# A nanobody on the bL25 domain: reading the interface one substitution at a time

The binder covers a patch of the target where several β-strands meet neighboring loops, a surface that mixes charged side chains with exposed strand backbone. The target is the L25 domain of large ribosomal subunit protein bL25 from Eubacteriales, a family that binds 5S ribosomal RNA. Every structure and every outcome below is computed; nothing here has been measured.

Target sequence: MINVLHRDSSKKTKFVRDKGFIPAVIYGRQLEKSIPIEIYKTDFKRFLENNPSNRFVDLSLDGDVKKCLITDVQIDGVRDCILHIDFRLVE

Starting nanobody sequence: EVKLVESGGGLVQPGGSLRLSCAASGSTSSIVIMGWYRQTPGKQRDLVADILRHGFAKYGDSVKGRFTISRDNTKNTVYLQMNSLKPEDTAVYYCYGNTRSDEDYWGQGTQVTVSS

Computed backbone of the complex, before any changes:
């Protein structure tokens, strides 16, 4: 399970990354609107290291746990850093 | 709408290799999962392998280490390299796609027969 924070989508994503977070979004048919979020980079990297074949992740937002499929990971191939993540809400 | 077209099936001897291809057309930018299922008569379709747009391949237990899935997003094509084929791999192989909106699409299927 990873704790995530709401993200102000009006701010540049570079600002989010400079603070050590990865900008992301939760989307799905269950949601009226997608939810901009940010994830602490070391938490997501630790999750991947411990769960290398798992495509699902539990995200805790505002105390609510959302099961999500990792549907896209946008990577800067030059710097080997994650630029953005798409999460599709499963439940 | 998405359309999936398989190719590469056929007859091969045990221990041999085949490479399946599946080309997607239509709303291909919406496809987040591509992969392969297989079906033998009297059984349900079983996952062979699938792969997300940027990695995270998943394999069925019976094919791990023998089959490799890969995806070329610029060609909207998924490939299944099948090595060390066994008679038990004989089946109809279906290309599978799942979209961002969680809609499933299937190809028509291609027969793979492993027999001496």
């Amino acid at each position: 399970m990873i704790n995530v924070l709401h993200r102000d989508s009006s701010k540049k994503t570079k600002f989010v990354r400079d603070k050590g977070f990865i900008p992301a979004v939760i989307y799905g048919r269950q949601l009226e609107k997608s939810i901009p979020i940010e994830i602490y980079k070391t938490d997501f990297k630790r999750f991947l290291e411990n769960n290398p074949s798992n495509r699902f992740v539990d995200l805790s937002l505002d105390g609510d746990v959302k099961k999500c499929l990792i549907t896209d990971v946008q990577i800067d191939g030059v710097r080997d850093c994650i630029l953005h993540i798409d999460f599709r809400l499963v439940e | 709408e998405v359309k999936l077209v398989e190719s590469g099936g056929g007859l091969v001897q045990p221990g041999g290799s085949l490479r399946l291809s599946c080309a997607a057309s239509g709303s291909t930018s919406s496809i987040v999962i591509m992969g392969w299922y297989r079906q033998t008569p009297g059984k349900q379709r079983d996952l062979v392998a699938d792969i997300l747009r940027h990695g995270f391949a998943k394999y069925g237990d019976s094919v791990k280490g023998r089959f490799t899935i890969s995806r070329d997003n610029t060609k909207n094509t998924v490939y299944l390299q099948m090595n060390s084929l066994k008679p038990e791999d004989t089946a109809v192989y279906y290309c599978y796609g799942n979209t961002r909106s969680d809609e499933d699409y299937w190809g028509q299927g291609t027969q793979v027969t492993v027999s001496s």

Numbering runs sequentially along each chain, not by an antibody scheme. In the starting model, the first binding loop (CDR1) places Val32 on target Thr71. The second (CDR2) pairs Asp50 with target Arg55 and Arg53 with target Asp72, while Leu52 and Phe56 pack nearby. The third (CDR3) works around target Arg88, with binder Arg100 reaching target Tyr27 and Asp86. Each mutant is compared with the parent sequence, meaning the best design so far.

## 1. D50N

D50N was evaluated for its effect on binding to the target, and the computed call is unfavorable. The parent sequence stays as it was. Asp50, in CDR2, forms a salt bridge with target Arg55. Asparagine is nearly the same size but carries no charge, and the mutant's model does not settle on a reliable placement for it. The likely reason is the lost charge pairing with the arginine.

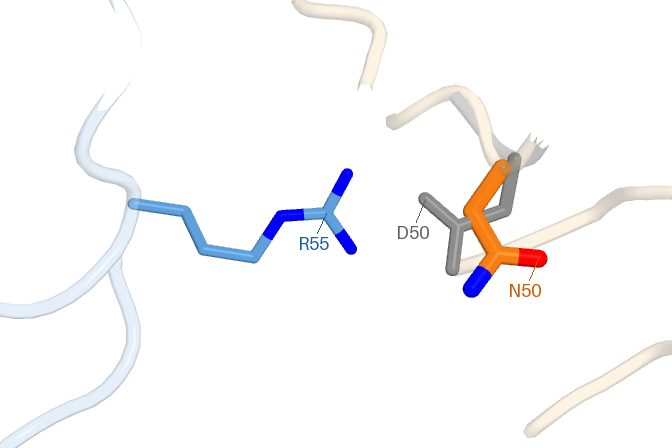
Close-up of D50N laid onto the parent's pose, with the old side chain in gray, the new one in orange and target Arg55 in blue. In every panel, a dashed line is a polar contact in that particular model; the discussion ignores those that don't recur across predictions.

## 2. E103I

Predicted binding outlook for E103I: likely neutral. The substitution is not carried forward. Glu103 lies in CDR3 and makes only marginal contact with target Arg29. The position of Ile103 in the model is uncertain, so no replacement contact can be claimed. Since the glutamate was doing little at the interface, losing its charge plausibly costs little.

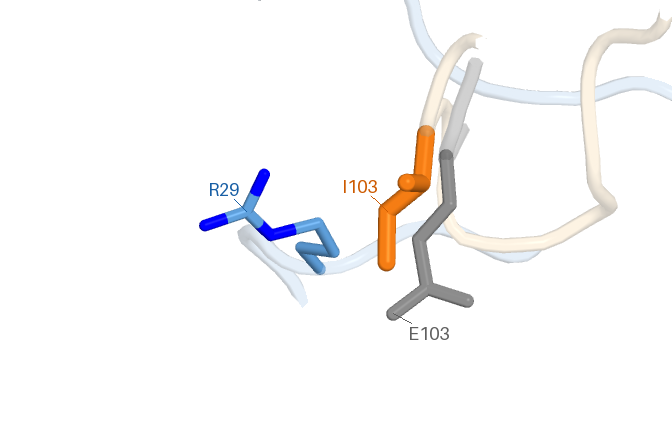
Close-up of E103I beside target Arg29.

## 3. H54Y

Here's the takeaway for H54Y: predicted binding improves by a large margin, and Tyr54 enters the parent sequence. In CDR2, His54 only grazes target Asp72 and Val73. Tyr54 packs across target Ile70, Thr71, Asp72 and Val73, and its side chain hydrogen-bonds to the backbone of Ile70. Nearby, the backbone of Asp50 gains a hydrogen bond to target Arg55, and Phe56 now packs on target Ser53 and Arg55. A larger aromatic side chain with a hydroxyl group probably suits this strand because it can pack and hydrogen-bond at once.

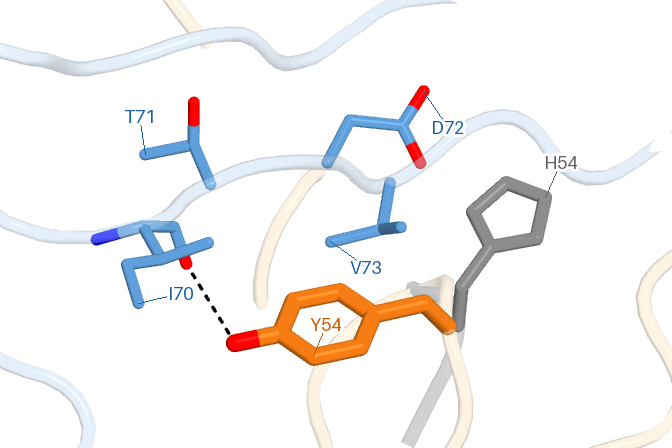
Close-up of H54Y against target Ile70, Thr71, Asp72 and Val73.

## 4. I33V

I33V was evaluated for its effect on binding to the target, and the modelled call is unfavorable. The parent sequence keeps Ile33. This CDR1 residue touches target Leu69 only lightly, and Val33 shows no lasting contact with the target. Valine is also hydrophobic but slightly smaller, so the loss may reflect reduced reach toward the leucine.

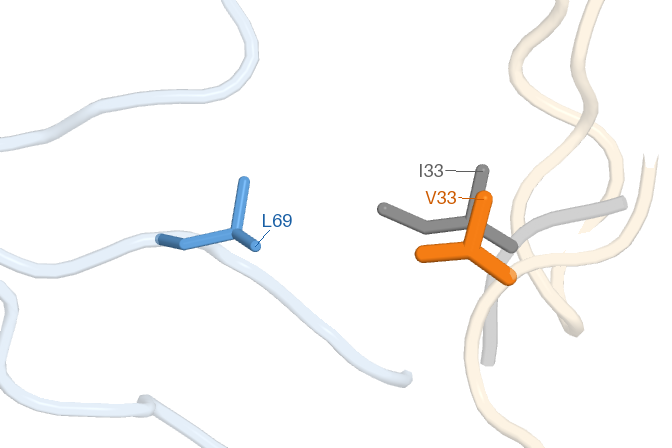
Close-up of I33V near target Leu69.

## 5. V32T and F56L

Predicted binding outlook for V32T with F56L: likely negative, and strongly so. Neither substitution is kept. Val32, in CDR1, packs on target Thr71. Phe56, in CDR2, packs on target Ser53, Asn54 and Arg55, while its backbone hydrogen-bonds to Arg55. With both changed, neither new residue has a trustworthy position in the model. One change adds polarity and the other removes an aromatic ring, but this mutant cannot show which matters more.

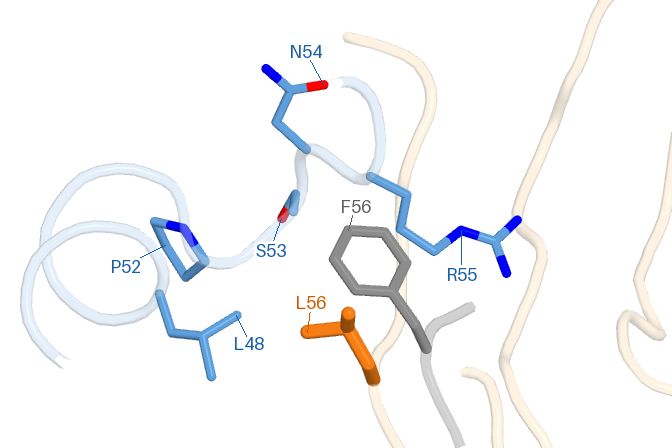
Close-up of F56L, with target Leu48, Pro52, Ser53, Asn54 and Arg55 drawn.

## 6. V32T

Here's the takeaway for V32T: predicted binding deteriorates sharply, and Val32 stays in the parent sequence. Thr32 still packs on target Thr71, so the direct contact survives. The visible damage is next door, where Tyr54 loses its hydrogen bond to the backbone of target Ile70 and its packing on Ile70 and Thr71. New packing by Leu52 on Thr71 and by Tyr54 on target Gln74 does not appear to compensate. Threonine matches valine closely in size, so its added polarity is the likelier culprit. This substitution alone is enough for a large predicted loss, which leaves the share of F56L in the previous mutant unknown.

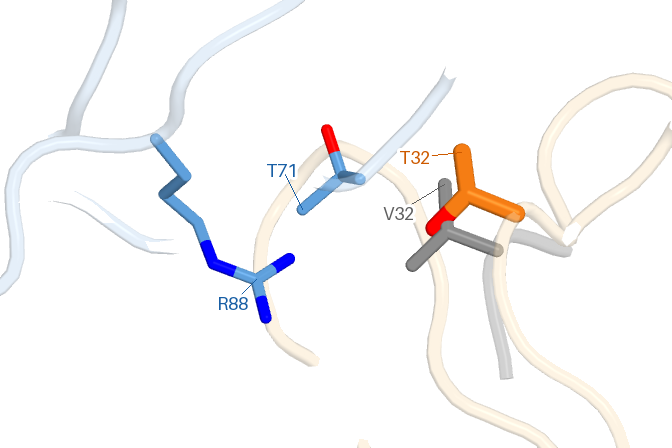
Close-up of V32T, with target Thr71 and Arg88 drawn.

## 7. A57Y

A57Y was evaluated for its effect on binding to the target, and the predicted call is strongly unfavorable. The substitution is dropped. Ala57, in CDR2, is a small residue that just brushes target Arg55. The much bulkier tyrosine finds no dependable position in the model. An inference from size alone is that there is little room here for a large side chain.

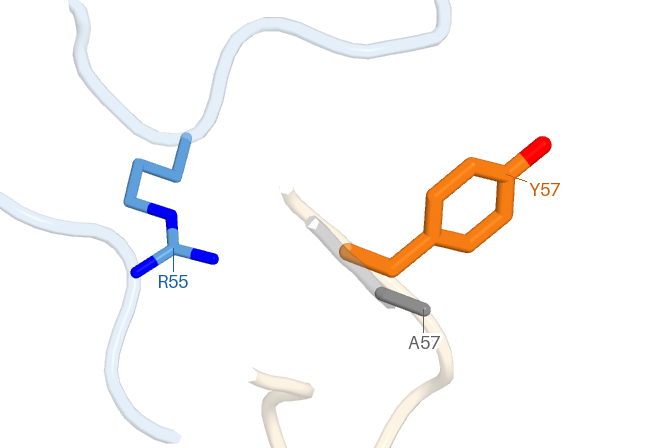
Close-up of A57Y near target Arg55.

## 8. D102N

Predicted binding outlook for D102N: likely positive, by a clear though not dramatic margin. Asn102 joins the parent sequence. In CDR3, Asp102 forms salt bridges with target Arg29 and Arg88, packs on Arg88, and hydrogen-bonds to Arg29 through its backbone. Asn102 keeps the packing on Arg88 and adds a hydrogen bond to it, but the salt bridges and the contact with Arg29 disappear. On paper that looks like a loss, so the contacts do not explain the predicted gain.

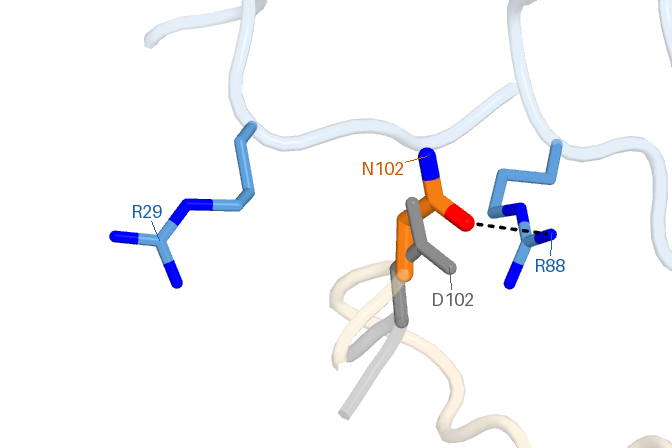
Close-up of D102N between target Arg29 and Arg88.

## 9. R53P and N102S

Here's the takeaway for R53P with N102S: predicted binding deteriorates severely, and the parent sequence keeps Arg53 and Asn102. Arg53, in CDR2, lies within light touch of target Thr71 and Asp72 in this parent. Asn102, in CDR3, hydrogen-bonds to target Arg88 and packs on it. The model gives no reliable placement for either replacement. Proline removes a positive charge near an aspartate, and serine is shorter than asparagine; either could contribute, and the pair cannot be separated.

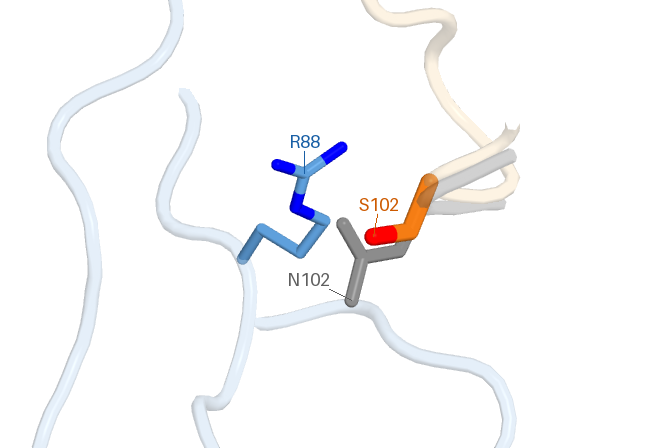
Close-up of N102S beside target Arg88.

## 10. V32Y

V32Y was evaluated for its effect on binding to the target, and the computed call is strongly unfavorable. Val32 remains in place. In the parent this CDR1 valine packs on target Thr71, while the position of Tyr32 cannot be modelled with confidence. Tyrosine is far larger than valine and also brings a hydroxyl group. Taken with V32T, the result suggests that this spot favors a side chain both compact and nonpolar.

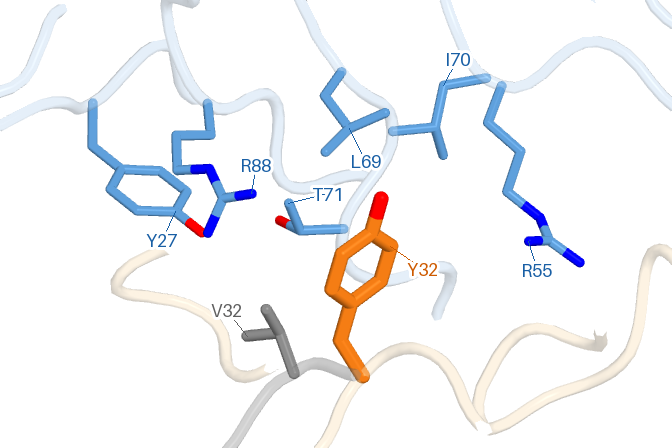
Close-up of V32Y, with target Tyr27, Arg55, Leu69, Ile70, Thr71 and Arg88 drawn.

## 11. S101G

Predicted binding outlook for S101G: likely neutral. The parent sequence is unchanged. Ser101 sits in CDR3 with only slight contact to target Arg29. Gly101, which has no side chain to offer, makes a backbone hydrogen bond to that arginine. The serine side chain therefore seems to contribute little.

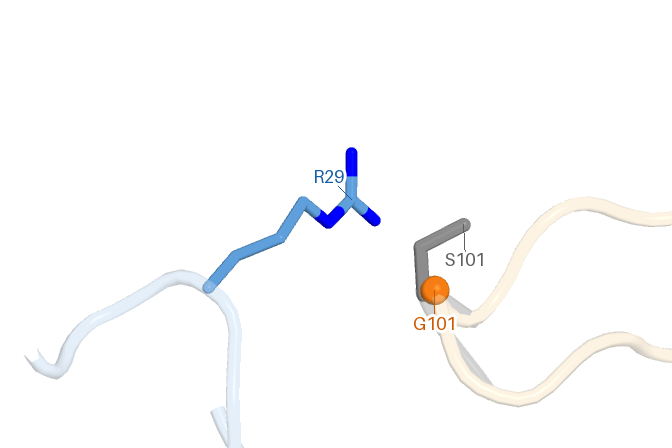
Close-up of S101G beside target Arg29.

## 12. I33V

Here's the takeaway for I33V, now tested with Asn102 in the parent: predicted binding deteriorates, and Ile33 is retained. As before, the CDR1 isoleucine touches target Leu69 lightly and the valine holds no stable contact. The same modest loss of hydrophobic bulk remains the simplest explanation, and the change at position 102 has not altered the prediction.

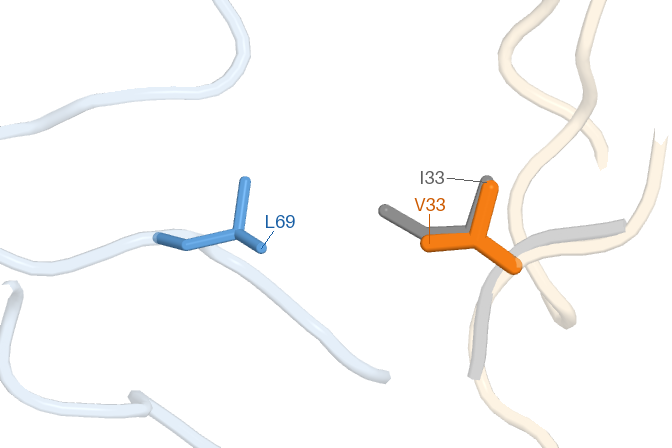
Close-up of I33V near target Leu69, in the parent carrying Asn102.

## 13. S101L

S101L was evaluated for its effect on binding to the target, and the predicted call is neutral. It is not carried forward. Ser101 in the parent barely reaches target Arg29, and Leu101 hydrogen-bonds to it through its backbone, just as Gly101 does. Glycine and leucine differ greatly in size yet give the same outlook, so the side chain at this CDR3 position probably matters little.

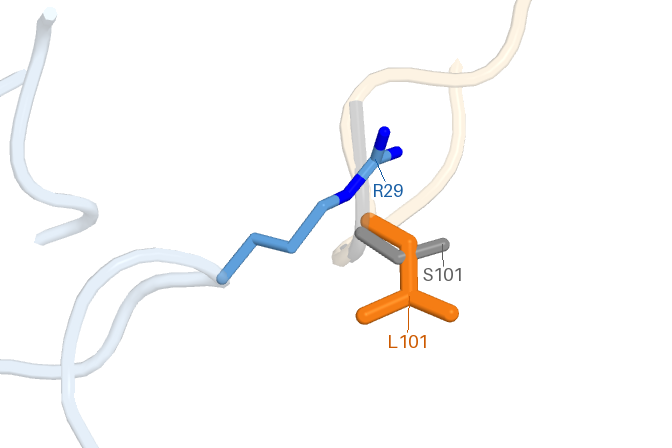
Close-up of S101L beside target Arg29.

## 14. I33V and K58F

Predicted binding outlook for I33V with K58F: likely negative. Both substitutions are set aside. In the parent, Ile33 grazes target Leu69, and CDR2 residue Lys58 packs on target Arg55 despite their like charges. In the mutant the whole pose shifts: Val33 packs on Arg55, and Phe58 packs on target Asn54 and Arg55. Leu52 trades Arg55 for target Thr71 and Asp72, Asp50 now packs on Arg55, and Tyr54 loses its packing and hydrogen bond at target Ile70. I33V alone is already unfavorable in this parent, so removing the like charge with K58F brings no evident rescue, though its own effect remains untested.

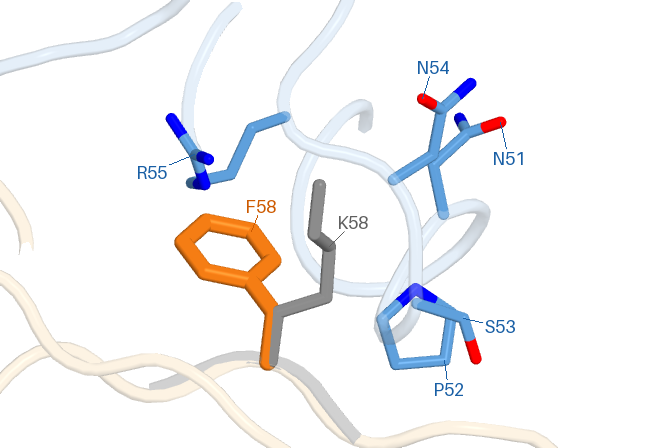
Close-up of K58F with the old binder laid onto the new pose, and target Asn51, Pro52, Ser53, Asn54 and Arg55 drawn.

## 15. Y54G and F56P

Here's the takeaway for Y54G with F56P: predicted binding deteriorates severely, and the parent sequence keeps both aromatics. Tyr54 packs on target Ile70 through Val73 and hydrogen-bonds to the backbone of Ile70. Phe56 packs on target Pro52 through Arg55, with a backbone hydrogen bond to Arg55. The model cannot place either replacement reliably. Both changes strip away aromatic surface in CDR2, which may explain the loss, but their shares cannot be told apart.

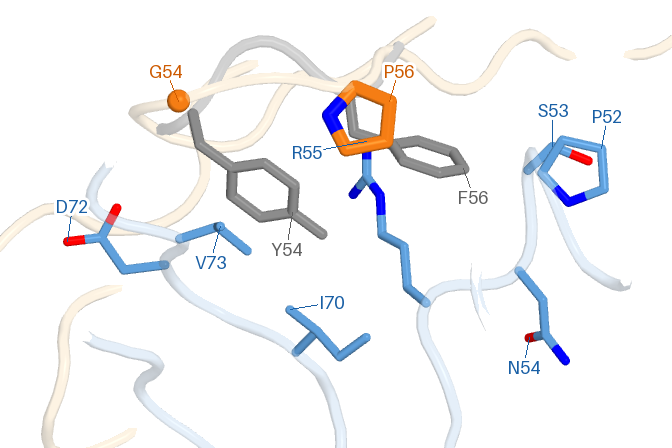
Close-up of Y54G and F56P, with target Pro52, Ser53, Asn54, Arg55, Ile70, Asp72 and Val73 drawn.

## 16. Y54E

Y54E was evaluated for its effect on binding to the target, and the modelled call is strongly unfavorable. Tyr54 stays. The parent's tyrosine lies along target Ile70, Thr71, Asp72 and Val73 and hydrogen-bonds to the backbone of Ile70. Glu54 has no dependable position in the model. It lacks the aromatic ring and brings negative charge close to target Asp72, a plausible double penalty.

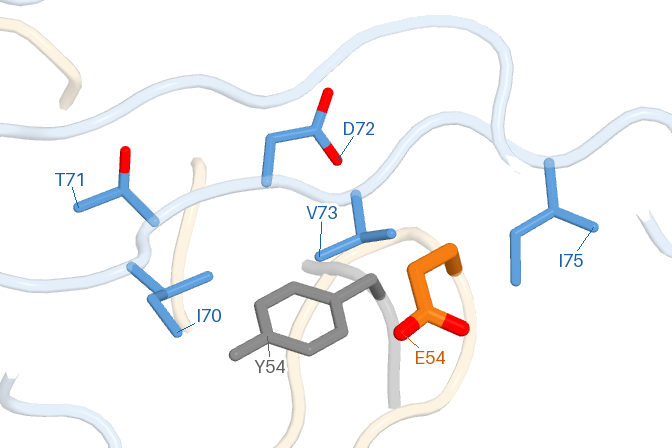
Close-up of Y54E, with target Ile70, Thr71, Asp72, Val73 and Ile75 drawn.

## 17. L52D

Predicted binding outlook for L52D: likely negative, by a large margin. The parent sequence retains Leu52, a CDR2 residue that packs on target Arg55. An aspartate might seem a natural partner for that arginine, yet the model shows no trustworthy pairing. A small charged group probably cannot replace the leucine's hydrophobic bulk, and Asp50 already supplies a negative charge to Arg55.

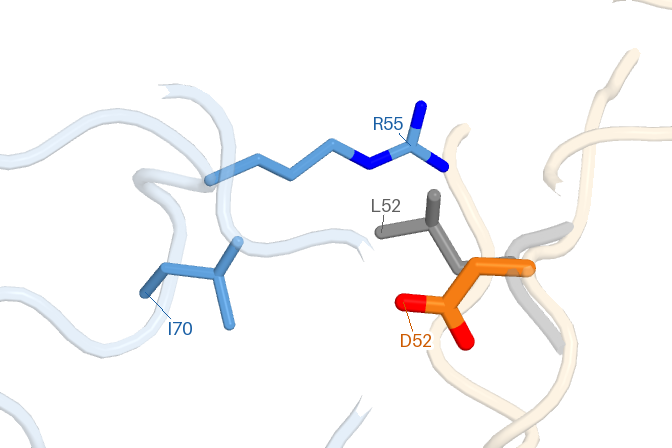
Close-up of L52D laid onto the parent's pose, with target Arg55 and Ile70 drawn.

## 18. F56N and E103H

Here's the takeaway for F56N with E103H: predicted binding improves clearly, and both substitutions enter the parent sequence. In CDR2, Phe56 packs on target Pro52, Ser53, Asn54 and Arg55. Asn56 gives up that packing but keeps the backbone hydrogen bond to Arg55, while its side chain hydrogen-bonds to Arg55 and to the backbone of Ser53. Binder Arg53 also regains its salt bridge with target Asp72. In CDR3, Glu103 barely meets target Arg29, and His103 has no lasting contact. The new polar contacts of Asn56 offer a likely reason, but neither substitution was tested alone.

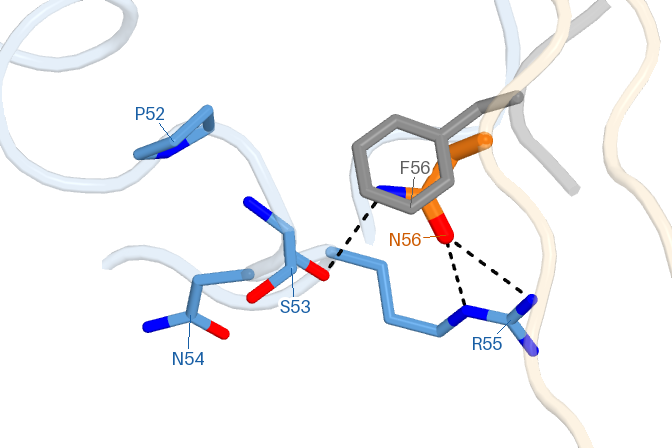
Close-up of F56N, with target Pro52, Ser53, Asn54 and Arg55 drawn.

## The best design and what this target wants

The best design overall is this mutant, which combines H54Y, D102N, F56N and E103H. It is predicted to bind far better than the starting nanobody, through a confidently modelled interface.

Best nanobody sequence: EVKLVESGGGLVQPGGSLRLSCAASGSTSSIVIMGWYRQTPGKQRDLVADILRYGNAKYGDSVKGRFTISRDNTKNTVYLQMNSLKPEDTAVYYCYGNTRSNHDYWGQGTQVTVSS

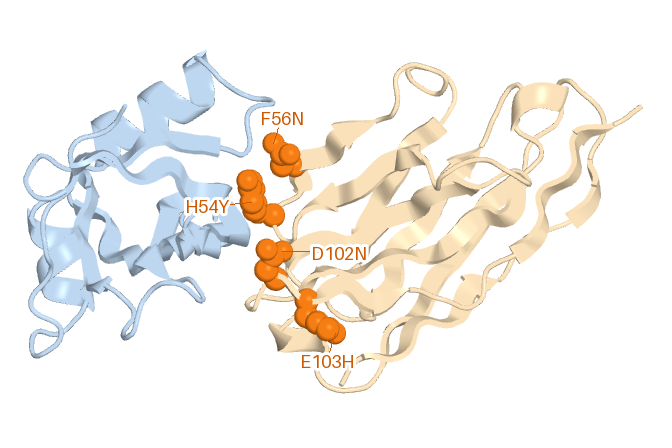
The whole complex, with the target in pale blue, the binder in pale orange and the side chains that differ from the start as orange spheres.

The predictions favor a binder whose CDR2 does most of the work. Position 54 wants a tyrosine, able to lie along target Ile70 to Val73 and hydrogen-bond to the strand backbone; histidine is weaker there and glutamate much worse. Position 50 wants a negative charge for target Arg55, and position 52 a hydrophobic side chain beside the same arginine, not another acid. At position 56, asparagine looks promising for its hydrogen bonds to the loop, though its gain came together with E103H. Position 57 should not take a bulky tyrosine.

In CDR1, position 32 favors a compact, nonpolar valine over threonine or tyrosine, and position 33 favors isoleucine over the slightly smaller valine.

In CDR3, asparagine is preferred to aspartate at position 102, for reasons the contacts leave open. Position 101 tolerates glycine or leucine, and position 103 tolerates isoleucine, so neither appears to carry the interface through its side chain. Arg100, which forms a salt bridge with target Asp86 and packs on Tyr27, and Asn98 and Thr99, which hydrogen-bond to target Arg88, were never varied; keeping them is prudent, not proven. The same caution covers Arg53, whose charge suits target Asp72 but whose replacement was tried only alongside N102S, and Lys58, changed only alongside I33V.

The broad lesson is to match each part of the surface: negative charge and hydrophobic cover for Arg55, an aromatic ring with a hydroxyl for the strand, and no excess bulk or misplaced charge between them.